A tryptophan on a β-strand, with a histidine next to it and a helix-borne tyrosine nearby, marks the binding site examined here on the ribosomal silencing factor RsfS from Catonella. A 94-residue minibinder meets this surface mainly through its third and fourth helices. Every structure and binding outcome described here is computed, and none is measured.

Target sequence: MDNILDAVRITCKALDEHLANDIKVIDIGHLTTISEYFVIADAKNDNQMKALQEAVEESLGKAGINPERIEGNRSEHWILMDFGEFVVHIFSREDREFYNIERIWSDGKMLDVDMLIK

Starting binder sequence: SREEITEDFKKRIKILLKRLKKYDDDEVVKEIIKYIEDFLKKGDFSIKELLLLLYKLIEAEREMRKKGNNEVRDILLELIDEVMDIIVEKIKNQ

Structure prediction before any mutation:
């Protein structure tokens, strides 16, 4: 059992349950000898930003997984939660569009999120 | 090569940093200058650390947008583009 991927599954389920938009998981572990994932979602408004951050922290916390670093704690724009072997990014939809953030992972190796959360 | 991409990035960031230092009487500008300098000194150009730098630059650009400081905004947007470009290159070339 891949413990990192199980944590990513927990994260994706928490995001999906709170209706996060466009959840993506990018596998960059093939670039190093260590598995590494980026989990990305956007939120439609400030209340959802807060709800998504809380849901991810709570769900992973129940599994004994806590962030090593949080940037933009309770931010309305971009929350970055660093769990070491994977990082969770929650963007406001406005910022995602304004900065054209999509181009970062357009060529990345994507996992099938529907398979992760089934 | 990865070494050439990183060295080119460092050169471009240093040029933009020098331009940004002209506006270092603003506290947001002082803070982002310090962050960029510490980032360059640390020398960790992993995708994770580049995403953290991108986060900081976007926060600074948002603050300058609120203040209407277009000269600083232009520099920050160039920095944002450079960081996004190197992240894209690292994803493609690895």
């Amino acid at each position: 059992m891949d413990n990192i991927l199980d944590a990513v599954r927990i994260t994706c389920k928490a995001l999906d349950e709170h209706l996060a938009n466009d959840i993506k998981v990018i596998d960059i572990g093939h670039l190093t000898t260590i598995s590494e994932y980026f989990v990305i979602a956007d939120a439609k408004n400030d209340n959802q930003m807060k709800a998504l951050q809380e849901a991810v922290e709570e769900s992973l916390g129940k599994a004994g997984i806590n962030p090593e670093r949080i940037e933009g704690n309770r931010s309305e724009h971009w929350i970055l939660m660093d769990f070491g072997e994977f990082v969770v990014h929650i963007f406001s939809r406005e910022d995602r569009e304004f900065y054209n953030i999509e181009r970062i992972w357009s060529d990345g190796k994507m996992l099938d999120v529907d398979m992760l959360i089934k | 090569s990865r070494e050439e991409i990183t060295e080119d990035f460092k050169k471009r960031i240093k040029i933009l940093l020098k331009r940004l230092k002209k506006y270092d009487d603003d506290e947001v500008v002082k803070e982002i200058i310090k962050y960029i300098e510490d980032f360059l000194k640390k020398g960790d150009f992993s995708i994770k650390e580049l995403l953290l730098l991108l986060y900081k630059l976007i926060e600074a650009e948002r603050e300058m947008r609120k203040k209407g400081n277009n000269e600083v905004r232009d520099i920050l947007l160039e920095l944002i583009d450079e960081v996004m470009d190197i992240i894209v290159e690292k994803i493609k070339n690895q």

Swaps are always made in the binder, and the residues named as their contact partners belong to the target. Each design is built on the running best and compared with it, beginning with the starting binder.

The first design makes the swap R62A in helix 3, where the arginine packs against and hydrogen-bonds to target His77 and forms a salt bridge with Asp95. Predicted binding is about the same, and the swap is not kept. Alanine still touches His77, the pose shifts, and binder Arg65 takes over the pairing with Asp95, which may make up for the missing charge.

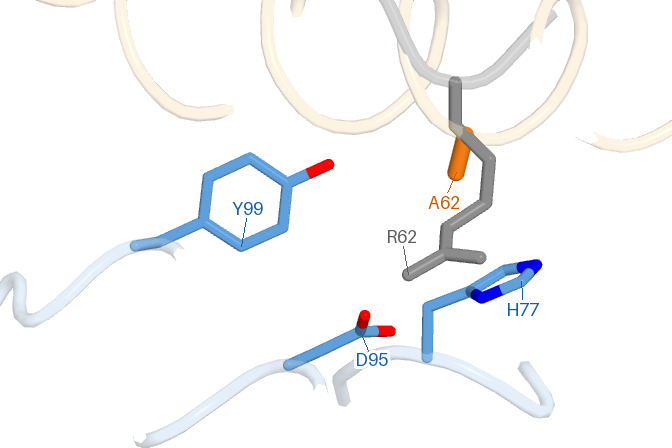
R62A beside target His77, Asp95 and Tyr99, with the old side chain in gray, the new one in orange and target residues in blue. Dashes in these pictures mark polar contacts in a single prediction; the discussion ignores those that don't recur across predictions.

The next design pairs E59M with M84L. Glu59 in helix 3 only grazes target Ser75 and His77, while Met84 in helix 4 rests on Arg103. The calculation shows no real preference, so the starting binder stays. Met59 packs on Glu76 and Leu84 on Ile104, but binder Arg62 loses its hydrogen bond to His77. Gains and losses may simply balance.

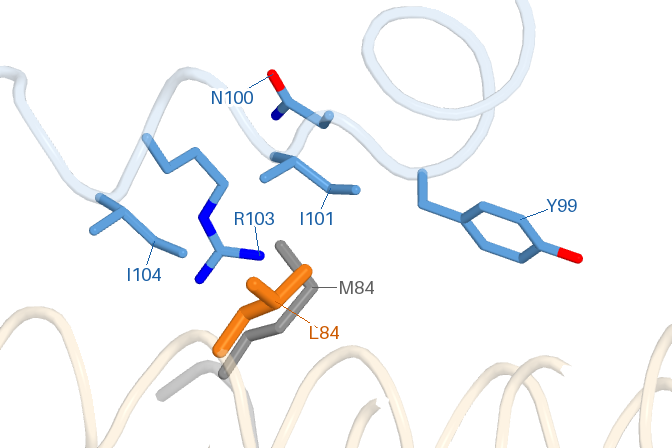
M84L with target Tyr99, Ile101, Arg103 and Ile104.

I58D alters a helix 3 isoleucine that packs against target Trp78 and Tyr99. This swap is predicted to impair binding severely and is discarded. No reliable bound arrangement emerges. A carboxylate pressed against these aromatic rings would probably give up its water without finding a compensating charge.

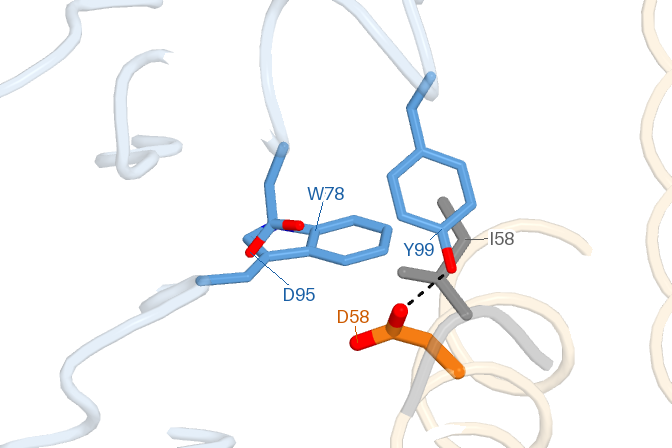
I58D with target Trp78, Asp95 and Tyr99.

G43P, at a loop glycine with no lasting target contact, is combined with R62Q, at the arginine that engages target His77 and Asp95. The design comes out ahead in the prediction and becomes the running best. Gln62 packs on His77 and hydrogen-bonds to Asp95, while Pro43 makes no consistent contact. A neutral amide may suit the site, or proline may stiffen the loop, but the two effects cannot be separated.

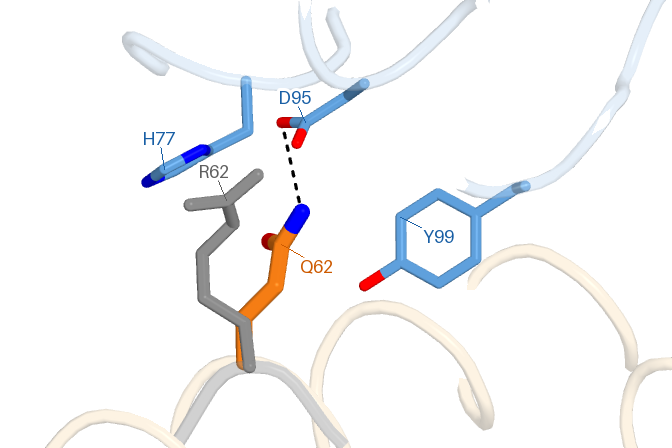
R62Q with target His77, Asp95 and Tyr99.

I58M and K92I then replace the isoleucine lying on target Trp78 and Tyr99 and a helix 4 lysine lying on Asp107. Together they are expected to reduce affinity, and neither is retained. Methionine reaches both rings, but Ile92 loses steady contact and binder Leu54 leaves Trp78. Either a more flexible side chain at 58 or the loss of a positive partner for Asp107 could be responsible.

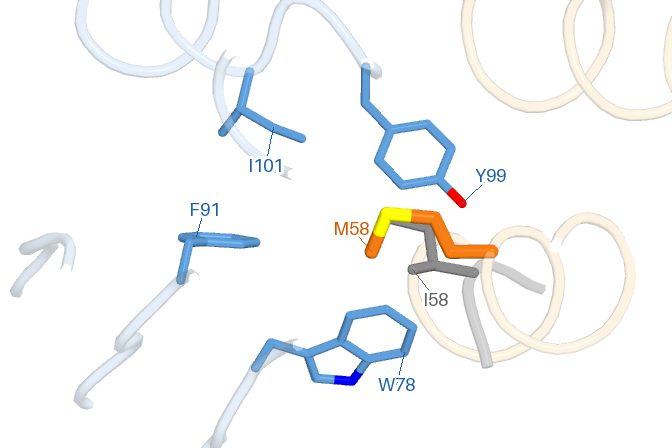
I58M with target Trp78, Phe91, Tyr99 and Ile101.

Another design tests K56R, at a helix 3 lysine salt-bridged to target Glu71, alongside K92Q, at the lysine touching Asp107. Expected affinity hardly moves, leaving the running best in place. Arginine preserves the salt bridge, and glutamine both packs on Asp107 and hydrogen-bonds to it. Each replacement appears to fill the role of the original.

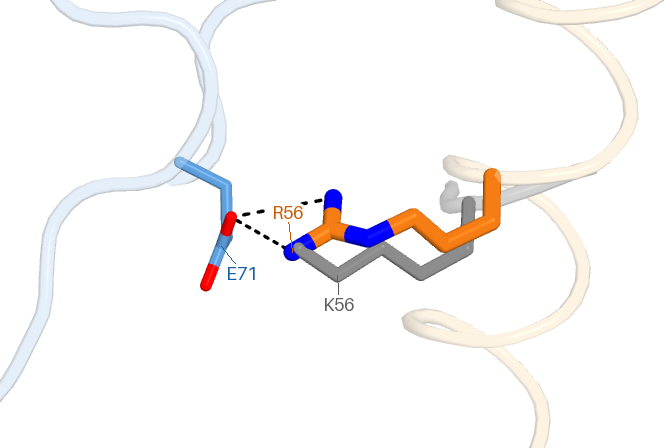
K56R with target Glu71.

E61D shortens a helix 3 glutamate that packs on and hydrogen-bonds to target Tyr99, and M84I replaces the methionine now touching Ile101, Arg103 and Ile104. The pair is favored by the calculation and is carried forward. Aspartate keeps both interactions with Tyr99, and isoleucine stays on Arg103 and Ile104. The pose shifts, bringing binder Gln62 against Tyr99 and binder Arg65 into a salt bridge with target Glu94. The shorter side chains may let the helices seat better, though neither swap can claim the gain alone.

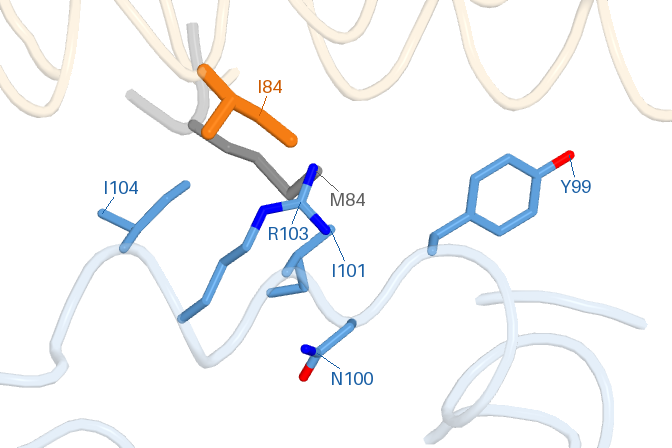
M84I with target Tyr99, Ile101, Arg103 and Ile104.

Q62R restores arginine where glutamine now packs on target His77 and Tyr99 and hydrogen-bonds to both, as well as to Asp95. The design falls far behind in the prediction, so glutamine stays. Arg62 touches His77 and pairs with Asp95 but has no hold on Tyr99. The pose moves, and binder Arg65 loses its salt bridges to Glu94 and Asp95. The neighboring arginines plausibly compete for the same acidic patch.

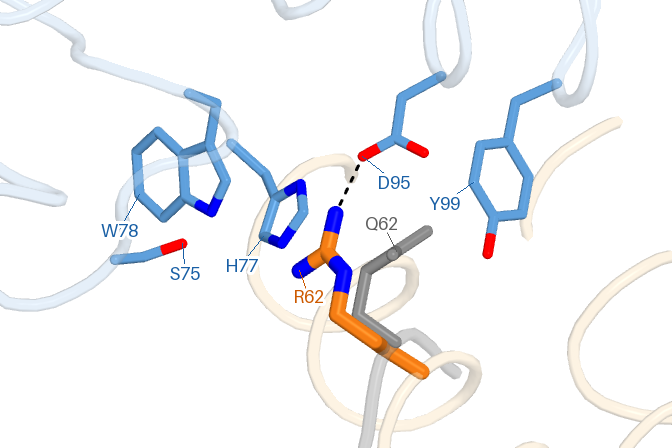
Q62R with target His77, Trp78, Asp95 and Tyr99.

Q62N shortens that same glutamine, which contacts target His77, Asp95 and Tyr99, by a methylene group. The swap is predicted to improve binding and joins the running best. Asparagine packs on His77 and hydrogen-bonds to Tyr99, no longer bonding to Asp95. A tally of hydrogen bonds does not explain the gain. A compact neutral residue may simply fit better between the rings.

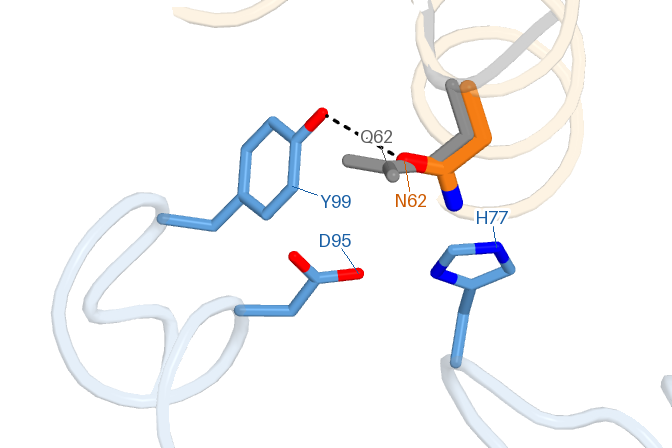
Q62N with target His77, Asp95 and Tyr99.

L51R and Y55L both lie in helix 3. Leu51 only brushes target Ile34, Ile104 and Trp105, whereas Tyr55 packs on Glu71, Trp78 and Leu80 and hydrogen-bonds to the backbone of Gly72 and Trp78. The calculation strongly disfavors the combination, which is dropped. The binder cannot be placed with confidence. Leucine lacks the tyrosine's ring and hydroxyl, and arginine brings charge into nonpolar surroundings, so either could be at fault.

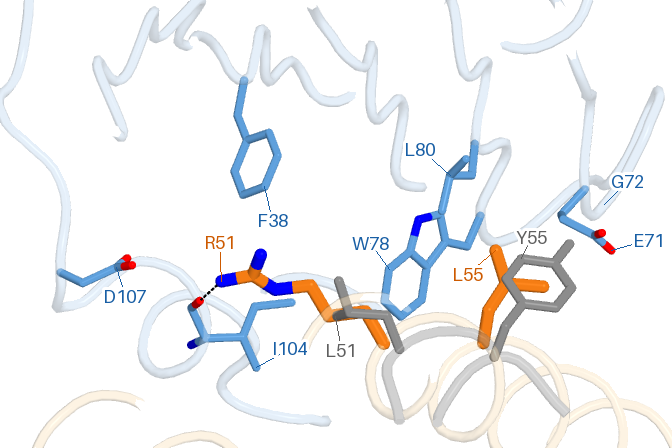
Y55L and L51R with target Phe38, Glu71, Gly72, Trp78, Leu80 and Ile104.

L54A trims a helix 3 leucine in faint contact with target Trp78, Ile101 and Ile104, while I87Q changes a helix 4 isoleucine packed on Ile104. A large reduction in affinity is expected, and the running best stands. Ala54 still skims Trp78 and Gln87 still meets Ile104, but binder Ile91 loses Trp105. These modest changes hardly account for so large a drop. Reduced nonpolar bulk may loosen the packing between the binder's own helices.

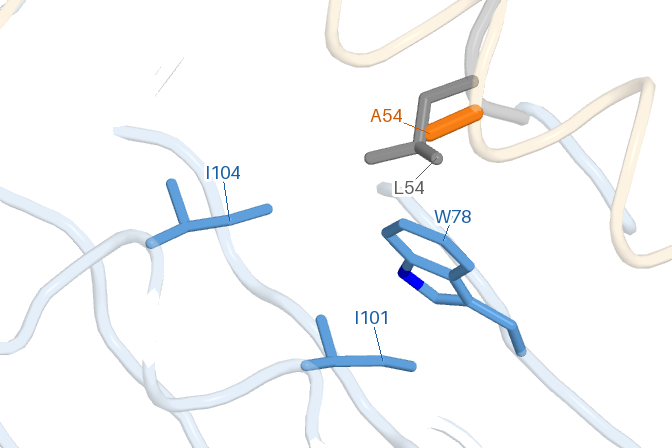
L54A with target Trp78, Ile101 and Ile104.

L54I revisits that lightly engaged leucine, together with N62R at the asparagine touching target His77 and Tyr99. This design is predicted to impair binding greatly and is set aside. Ile54 has no stable contact, and Arg62 engages His77 and Asp95 while giving up Tyr99. The earlier result with Q62R makes arginine a likely contributor, although a cost from branching at 54 cannot be excluded.

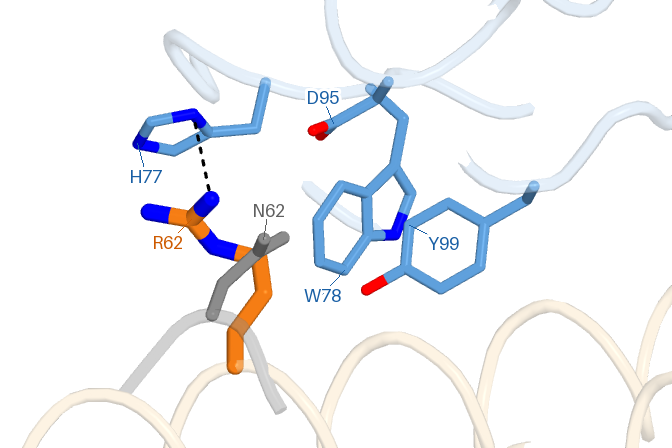
N62R with target His77, Trp78, Asp95 and Tyr99.

Y55F removes the hydroxyl from the tyrosine bonded to the backbone of target Gly72 and Trp78, and R65P replaces the helix 3 arginine paired with Asp95. The design comes out behind in the prediction and goes no further. Phenylalanine stays on Trp78 and Leu80 without the hydrogen bonds, Pro65 makes no steady contact, and binder Asn62 loses its bond to Tyr99. Lost polar interactions and distortion of the helix by proline are both plausible causes.

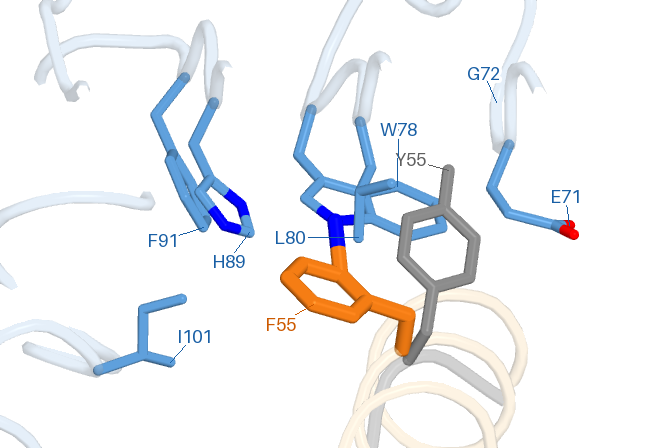
Y55F with target Glu71, Gly72, Trp78, Leu80 and His89.

Y55F is also tried with R73Q, changing the same backbone-bonded tyrosine and a helix 4 arginine at the fringe of target Phe98 and Tyr99. The pair is heavily disfavored by the calculation and is not adopted. Phe55 packs on Glu71, Gly72, Trp78 and Leu80 but again forms no hydrogen bonds, and Gln73 has no lasting partner. The recurring loss suggests that the hydroxyl matters, though Y55F is never tested alone.

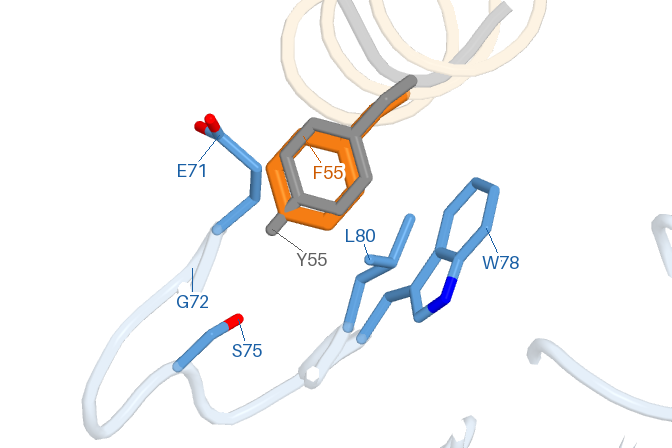
Y55F with target Glu71, Gly72, Ser75, Trp78 and Leu80.

R65Y exchanges the arginine salt-bridged to target Asp95, and Q94D alters the binder's terminal glutamine, which lightly touches Leu31 and Thr32. The swaps are expected to reduce affinity, so both are left out. Tyr65 finds no regular partner, Asp94 remains peripheral, and binder Tyr55 slips off Leu80. As with proline at 65, the missing salt bridge is a reasonable suspect.

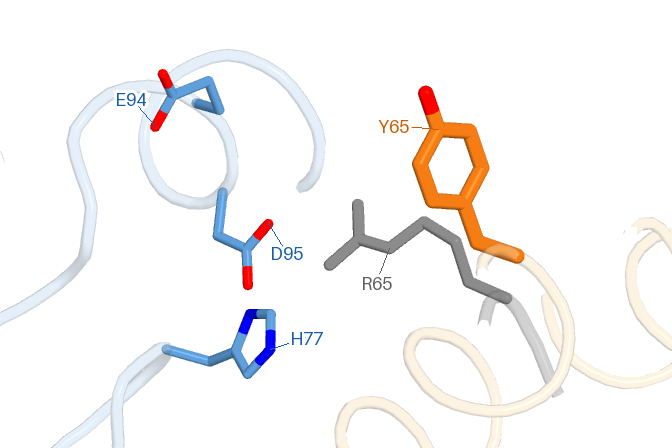
R65Y with target His77, Glu94 and Asp95.

N62I replaces the asparagine that packs on target His77 and hydrogen-bonds to Tyr99, while I91W enlarges a helix 4 isoleucine resting on Leu31 and Trp105. The design is predicted to improve binding and becomes the running best. Ile62 packs on His77 and Tyr99. Trp91 spreads across Ile28, Leu31, Trp105, Asp107 and Gly108 and hydrogen-bonds to the Ile28 backbone, and binder Lys92 forms a salt bridge with Asp107. The broad indole probably fills space that isoleucine leaves open, but its share of the gain is not isolated.

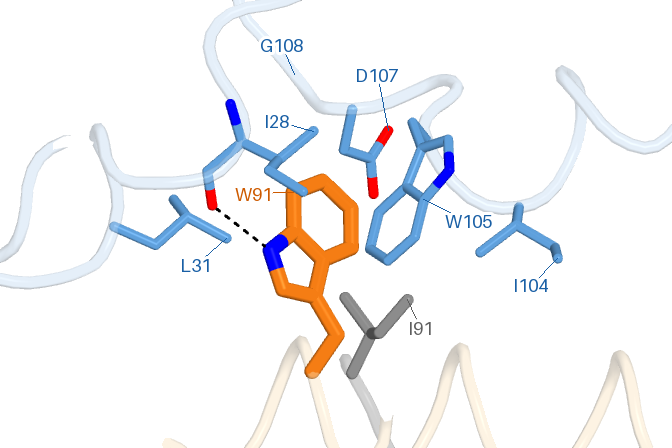
I91W with target Ile28, Leu31, Ile104, Trp105, Asp107 and Gly108.

This last design is the overall best. It carries G43P, E61D, R62I, M84I and I91W relative to the start, comes out far ahead of it in the prediction, and has a confidently modelled interface.

Final binder sequence: SREEITEDFKKRIKILLKRLKKYDDDEVVKEIIKYIEDFLKKPDFSIKELLLLLYKLIEADIEMRKKGNNEVRDILLELIDEVIDIIVEKWKNQ

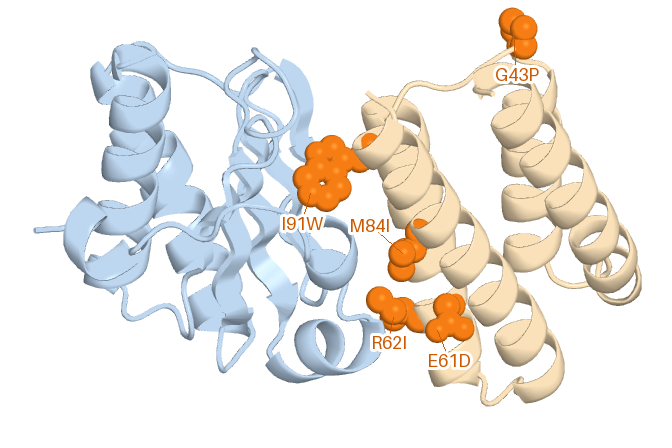
The whole final complex, with the target in pale blue, the binder in pale orange and side chains that differ from the start as orange spheres.

On helix 3, the predictions favor a binder that covers the target's aromatic residues closely. The best design has tyrosine at 55, lying on Trp78 and bonding to the target backbone, isoleucine at 58 against Trp78 and Tyr99, and leucines at 51 and 54. Position 62 does best with a compact neutral side chain, asparagine or isoleucine, between His77 and Tyr99, with binder Asp61 also bonding to Tyr99. On helix 4, the favored arrangement sets nonpolar residues at 84, 87 and 88 against target Ile104, and tryptophan at 91 beside Ile28, Leu31 and Trp105. Complementary charges surround this core, pairing binder Lys48, Arg65, Asp81 and Lys92 with target Asp82, Asp95, Arg103 and Asp107, respectively.

The calculations argue most directly against aspartate at 58 and arginine at 62. Less certainly, because the evidence comes from paired swaps, they disfavor losing the hydroxyl at 55 or the positive charge at 65, replacing Leu54, and putting charged or polar side chains at 51 and 87.